# Side-chain replacements in a nanobody designed against YtxJ

Target, the bacterial bacillithiol system redox-active protein YtxJ: MNKLQSVEDLAEALHESIERPILLFKHSLTCPISTRALNELQSYLEHADSRISYKLITVQTARGVSDEAASKLRLTHQSPQAILVRNGREVWSASHFDITASALAEAIRRAVG

Starting nanobody: QVQLQESGGGLVQAGGSLRLSCAASGSPGVLDSVGWYRQAPGKQREFVAISVNTITIYAGSVKGRFTISRDNAKNTVYLQMNSLEPEDTAVYYCNVYKGKTKYWGQGTQVTVSA

A model of the two together, with the target as the first chain:
């Protein structure tokens, strides 16, 4: 899972989203709910679909990236937040306790199917 | 197969403006994603600007001075460069996606004199 540490990294991820869907995951280092959601994502990644790319935005170290993603995708910022992007547009998102391995698997299956 | 040709580069004094063009051929139609990158001597290629559908993102060093746009009827992408600085001196490359393939142009030289 690639970390997005700059606005340039985000731009390249959105550029790539024409080729393959991108999952953006916003993580807060100090939030227990975000840690639980990250564990759900890690569980899913054990059998990750290789047809999409997985990107991490750590809010504390990449706040500019997190803000830019919210602005450009026109989504209210949440942390944790999972955002599935295709063709530069959000096609699915979930936040907080809605981020589960099964929800991720279902959303990803629909995006590649 | 998409082929890209950049044009519009040249020598300009600091504070001046240039408009680069990137024309696509071989597969006319709507460009889905378009980017501009640049490479200065002795440096790695760096991001300048990208347009993905209606989203535009600019590198911090060019934000407010450069504008990416496209004319789908002409199958052409533009980079308007205003308030040019000597640090903008580089070979500028455009790229596009068509389907799942990324295509690059050959580059056009921009030289900004003090």
């Amino acid at each position: 899972m690639n970390k997005l540490q700059s606005v340039e990294d985000l731009a390249e991820a959105l550029h790539e989203s024409i080729e393959r869907p991108i999952l953006l995951f916003k993580h807060s280092l100090t939030c227990p709910i975000s840690t639980r959601a990250l564990n759900e994502l890690q569980s899913y990644l054990e059998h990750a679909d290789s047809r999409i790319s997985y990107k991490l935005i750590t809010v504390q170290t990449a706040r500019g990236v997190s803000d830019e993603a919210a602005s450009k995708l026109r989504l209210t910022h949440q942390s944790p937040q999972a955002i599935l992007v295709r063709n530069g547009r959000e096609v699915w998102s979930a936040s907080h306790f809605d981020i589960t391995a099964s929800a991720l698997a279902e959303a990803i299956r629909r995006a590649v199917g | 197969q998409v082929q890209l040709q950049e044009s519009g580069g040249g020598l300009v004094q600091a504070g001046g403006s240039l408009r680069l063009s990137c024309a696509a051929s071989g597969s006319p139609g709507v460009l889905d994603s378009v980017g501009w990158y640049r490479q200065a001597p002795g440096k790695q290629r760096e991001f300048v600007a990208i347009s993905v559908n209606t989203i535009t993102i600019y590198a911090g060093s060019v934000k407010g001075r450069f504008t990416i746009s496209r004319d789908n009827a002409k199958n052409t992408v533009y980079l308007q460069m205003n308030s040019l600085e000597p640090e903008d001196t580089a070979v500028y490359y455009c790229n596009v996606y068509k389907g799942k393939t990324k295509y690059w142009g050959q580059g056009t030289q921009v030289t900004v004199s003090a």

The site was a largely helical surface, where target Ala11, Leu14, His15 and Ile18 lay among acidic residues, with Lys72 and a loop bearing Asn87 and Gly88 alongside. Structures and outcomes all reflect a prediction model's reading of the interface; nothing was measured. Numbering is sequential along each chain. Each variant was made from, and compared with, the incumbent, the best design up to that point.

## Thr56→Asp

Thr56→Asp, in the binder's CDR2, ranked lower than the starting design. Both residues hydrogen-bonded to target Lys72 through their backbone, and the new carboxylate formed no salt bridge with it. The contacts did not explain the decline.

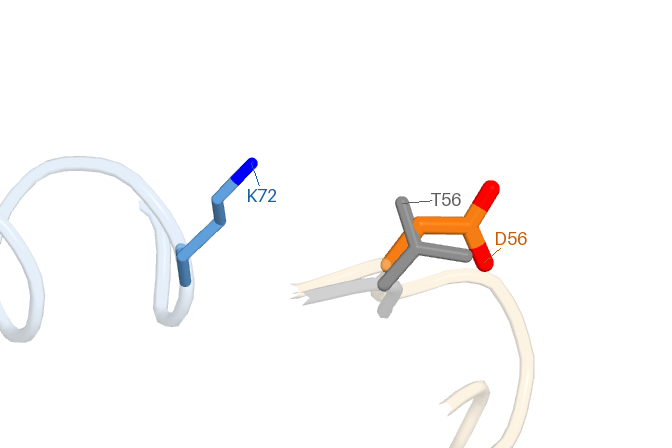
Thr56→Asp beside target Lys72, with the old side chain gray, the new one orange and target residues blue. The close-ups each come from a single predicted structure, whose polar contacts are dashed; a bond that most other predictions lack is treated as absent in the text.

## Ile55→Arg and Tyr97→Phe

The calculation strongly disfavored Ile55→Arg with Tyr97→Phe and yielded no reliable pose. Binder Ile55 had rested against target Leu14, Lys72 and Gly88, and Tyr97, in CDR3, against target His15 and Glu16. A positive charge beside the lysine may have been costly, but the lost hydroxyl could also have mattered.

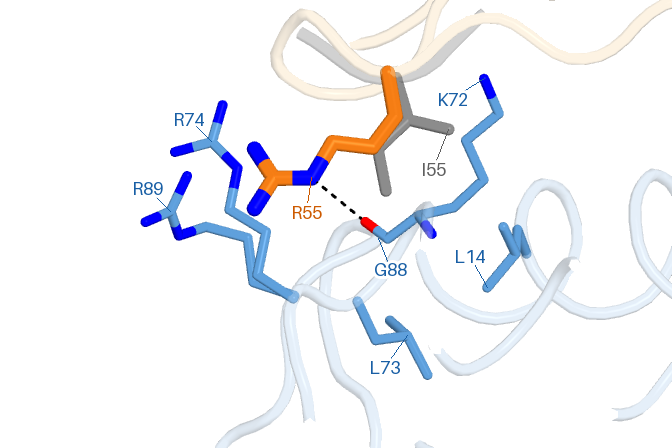
Ile55→Arg with target Leu14, Lys72 and Gly88.

## Tyr97→Arg

Tyr97→Arg scored far below the incumbent and could not be placed with confidence. Despite the nearby target glutamates, a flexible cation was apparently a poor substitute for a ring against target His15.

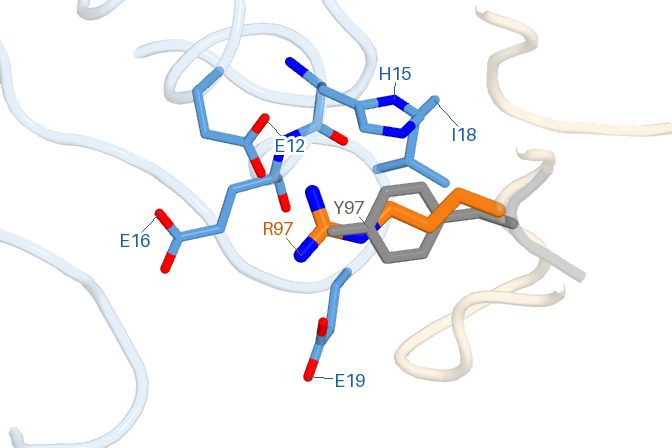
Tyr97→Arg, overlaid on the earlier design's pose, near target His15 and Glu16.

## Ile57→Thr

Predicted affinity was much lower with Ile57→Thr, and the pose became uncertain. This CDR2 isoleucine had touched target Ala11 and Lys72. Threonine keeps the branched shape but is smaller and polar, so it probably covered that patch poorly.

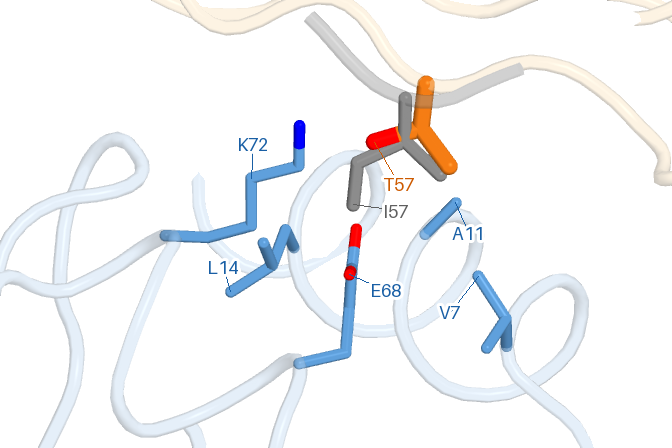
Ile57→Thr near target Ala11 and Lys72.

## Tyr97→Trp and Lys98→Arg

Tyr97→Trp with Lys98→Arg ranked higher and became the incumbent. Binder Trp97 lay against target His15 but not Glu16, while position 98 had no persistent contact before or after. Binder Tyr37 gained a hydrogen bond to target Glu8 and binder Ile57 reached target Val7, although binder Asn95 lost its bond to His15. The broader indole plausibly suited the histidine, but this pair could not separate the two replacements.

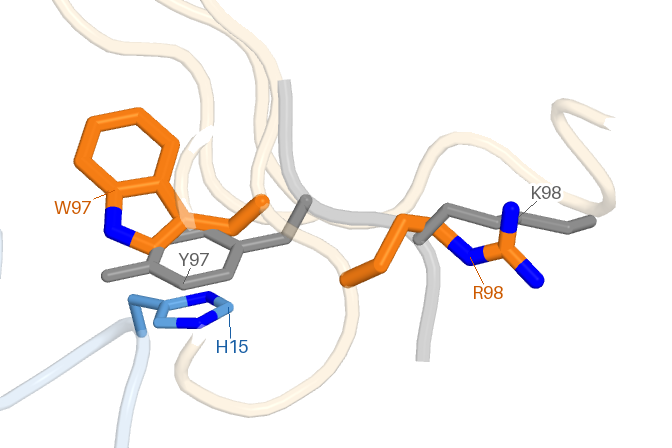
Tyr97→Trp and Lys98→Arg with target His15, the old binder overlaid on the new pose.

## Val52→Ile and Trp97→Tyr

Combining Val52→Ile with Trp97→Tyr was strongly disfavored, leaving no dependable pose. Binder Val52, in CDR2, had nestled against target Leu14, His15 and Ile18. An extra carbon may have crowded that spot, though the ring facing His15 shrank at the same time.

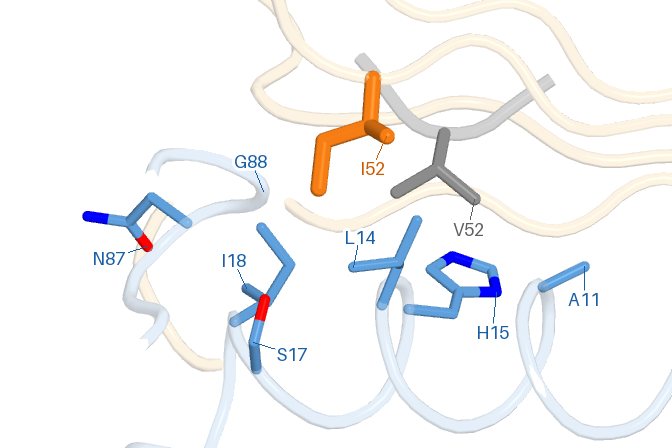
Val52→Ile among target Leu14, His15 and Ile18.

## Ile50→Leu and Arg98→Pro

Ile50→Leu with Arg98→Pro was predicted to impair binding severely. Binder position 50 still touched target Ala11, and position 98 still had no lasting partner, so the contacts offered no explanation. Proline may have constrained the CDR3 backbone, or leucine may have fitted less snugly.

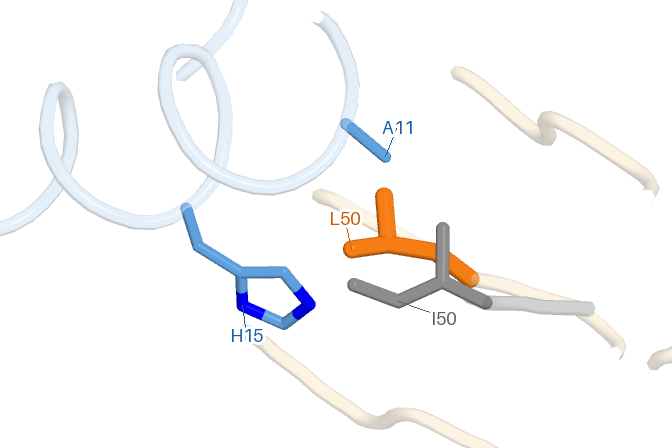
Ile50→Leu near target Ala11 and His15.

## Asn53→Ser and Thr56→Ile

The CDR2 pair Asn53→Ser and Thr56→Ile scored below the incumbent. Binder position 53 exchanged a hydrogen bond with the backbone of target Asn87 for one with target Arg89, while Ile56 kept the backbone bond to target Lys72. The binder's recently gained contacts with target Val7 and Glu8 disappeared, suggesting a less favorable seating.

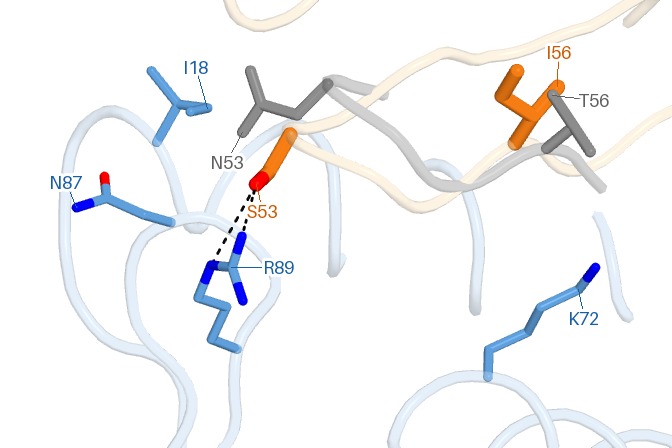
Asn53→Ser and Thr56→Ile with target Lys72, Asn87 and Arg89.

## Ser33→Leu and Ile57→Val

Ser33→Leu with Ile57→Val ranked far lower, and no trustworthy pose emerged. Binder Ser33, in CDR1, had hydrogen-bonded to target His15, which a leucine side chain cannot do. Valine also shortened the side chain that had covered target Val7, Leu10 and Ala11. Either loss could have been responsible.

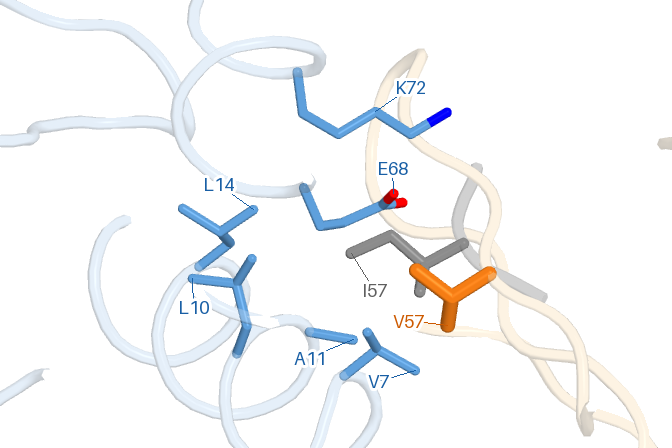
Ile57→Val near target Val7, Leu10 and Ala11.

## Arg98→Tyr

Predicted affinity fell with Arg98→Tyr. Neither side chain engaged the target consistently, but neighboring binder Gly99 lost its backbone hydrogen bond to target His15. Position 98 thus seemed to act indirectly, perhaps through loop shape or through its charge near an acidic surface.

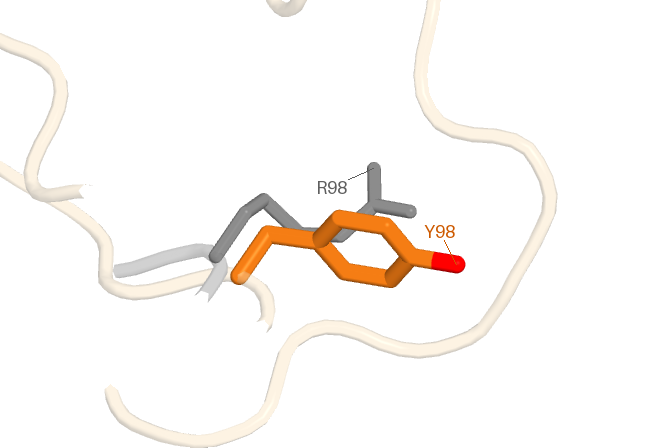
Arg98→Tyr, with no target residue close enough to be drawn.

## Asp32→Glu

The calculation favored Asp32→Glu, in CDR1, and it was carried forward. Binder Asp32 had only grazed target Ile18, whereas the longer glutamate lay against target His15, and binder Trp97 gained contact with target Glu12. The added packing apparently outweighed bringing a negative charge close to target Glu19.

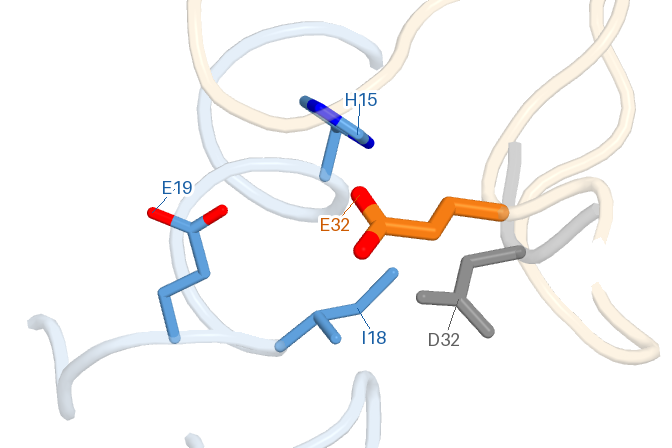
Asp32→Glu with target His15, Ile18 and Glu19.

## Ile57→Gly and Gly99→Gln

Ile57→Gly with Gly99→Gln scored far below the new incumbent, without a credible pose. One replacement removed the side chain spanning target Val7, Leu10, Ala11 and Glu68; the other added bulk where the binder's backbone had bonded to target His15. Both could have weakened the interface.

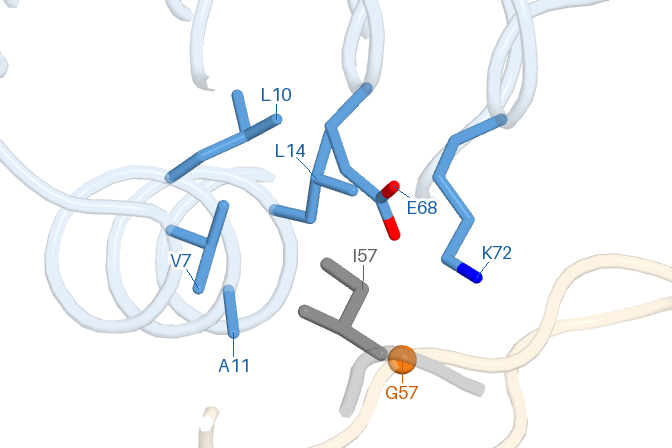
Ile57→Gly near target Val7, Leu10, Ala11 and Glu68.

## Gly99→Ser

Gly99→Ser was predicted to impair binding greatly. The backbone hydrogen bond at this binder position moved from target His15 to Glu19, and binder Tyr37 switched from target Glu8 to Glu12. Glycine may have allowed a close approach or a backbone conformation that even a small side chain hindered.

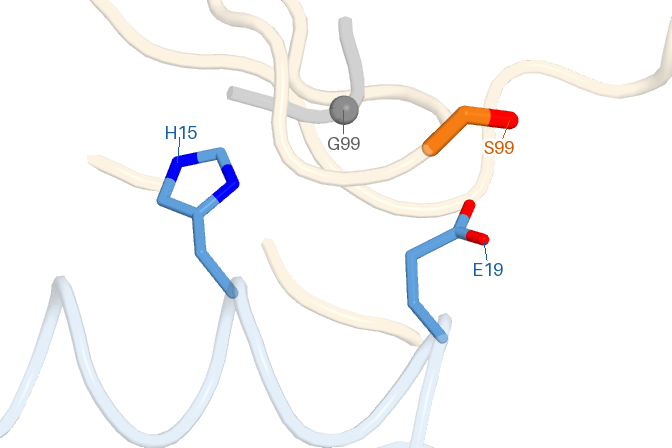
Gly99→Ser with target His15 and Glu19.

## Glu32→Ala and Gly99→Glu

Glu32→Ala with Gly99→Glu ranked much lower. Binder Ala32 gave up the packing against target His15 and merely brushed Ile18. The backbone of binder Glu99 bonded to target Glu19 instead of His15, as with serine, which suggested the same difficulty in replacing glycine.

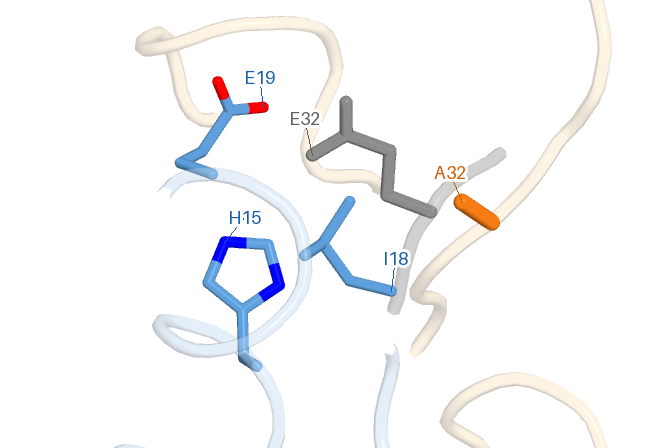
Glu32→Ala with target His15, Ile18 and Glu19.

## Ser33→Asn and Gly99→Asn

Ser33→Asn with Gly99→Asn was heavily disfavored, and its placement was unresolved. Both original binder residues had hydrogen-bonded to target His15. Asparagine can form such bonds too, but may have needed more room than either position offered.

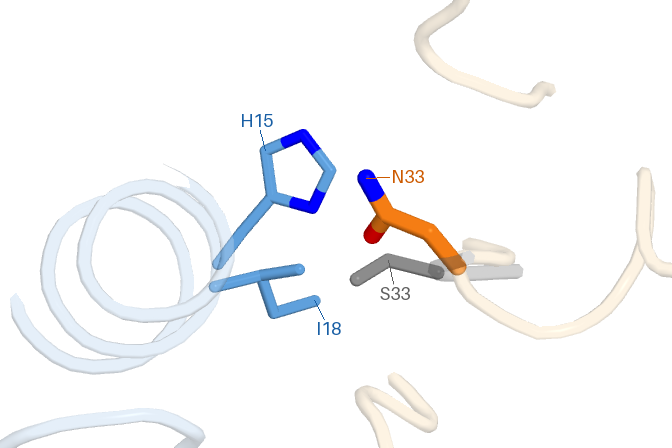
Ser33→Asn, overlaid on the earlier design's pose, near target His15 and Ile18.

## Tyr58→Phe and Lys100→Leu

Tyr58→Phe with Lys100→Leu scored above the incumbent and replaced it. Either ring at binder position 58 scarcely reached target Val7. In CDR3, Lys100 had found no stable partner, whereas Leu100 packed against target Glu16 and Glu19, presumably along their aliphatic stems. Binder Glu32 also no longer sat close to Glu19. The contacts pointed to leucine, although it was not tested alone.

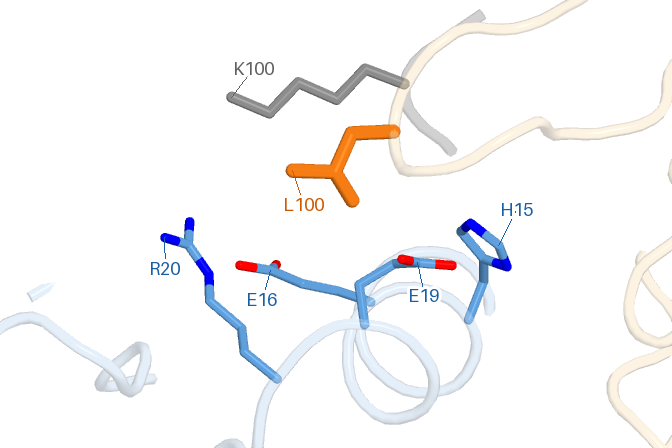
Lys100→Leu near target His15, Glu16 and Glu19.

## Trp97→Tyr

On its own, Trp97→Tyr lowered predicted affinity. Binder Tyr97 touched target Glu16 as well as His15, but the pose shifted and binder Tyr37 lost its hold on target Glu8. This isolated a preference for tryptophan, whose larger ring may have seated the nanobody better.

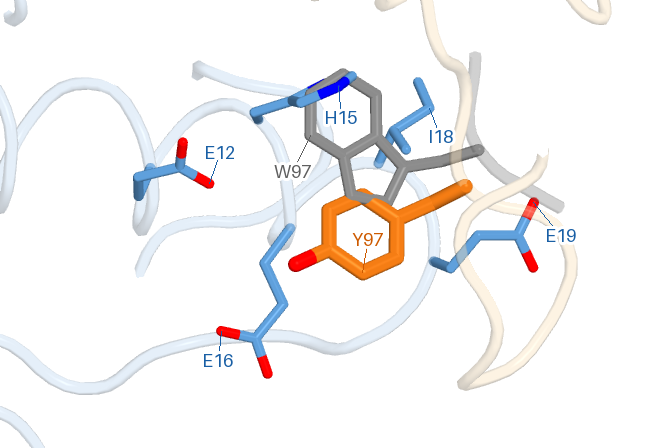
Trp97→Tyr near target His15 and Glu16, the old binder overlaid on the new pose.

## Ile57→Leu and Leu100→Ser

Ile57→Leu with Leu100→Ser ranked lower. Binder Leu57 kept all the isoleucine's partners, but Ser100 lost the packing against target Glu16 and Glu19, and binder Tyr37 lost a hydrogen bond to target Glu12. Position 100 was the likelier cause, though a poorer fit at 57 could not be excluded.

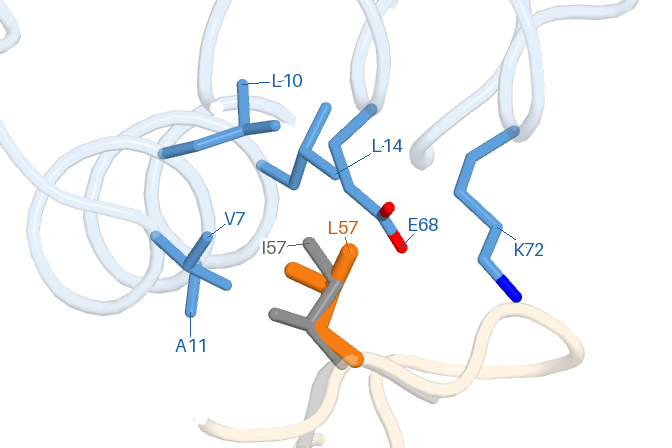
Ile57→Leu with target Val7, Leu10, Ala11, Glu68 and Lys72.

## The resulting design

The best design carried Asp32→Glu, Tyr58→Phe, Tyr97→Trp, Lys98→Arg and Lys100→Leu. It ranked far above the start, with a confidently predicted interface.

Final nanobody: QVQLQESGGGLVQAGGSLRLSCAASGSPGVLESVGWYRQAPGKQREFVAISVNTITIFAGSVKGRFTISRDNAKNTVYLQMNSLEPEDTAVYYCNVWRGLTKYWGQGTQVTVSA

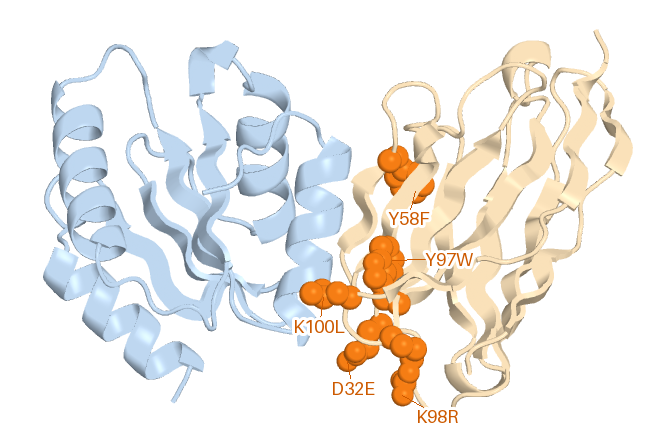
The final complex, with the target pale blue, the binder pale orange and side chains that differ from the start as orange spheres.

## What the predictions favored

The predictions favored a close fit around target His15: tryptophan at binder position 97, a small hydrogen-bonding serine at 33, and glycine at 99, bonding through its backbone. Glutamate outranked aspartate at 32, and rested against target Ile18 in the final model.

Aliphatic binder residues supplied much of the remaining packing: Ile57 over target Val7, Leu10 and Ala11, Ile50 on Ala11, Val52 among Leu14, His15 and Ile18, Ile55 on Lys72, and Leu100 along Glu16 and Glu19. Polar support came from binder Tyr37 bonding to target Glu8 and Glu12, Asn53 to the Asn87 backbone and the Thr56 backbone to Lys72, with salt bridges from binder Lys63 and Lys102 to target Glu68 and Glu12, respectively.

The calculations argued against smaller or polar residues at binder position 57, any tested side chain at 99, and arginine at 97. Variants with larger residues at 33 or 52, or arginine at 55, also fared poorly, though only in pairs. Overall, shape and packing appeared to count for more than simply opposing the target's charges.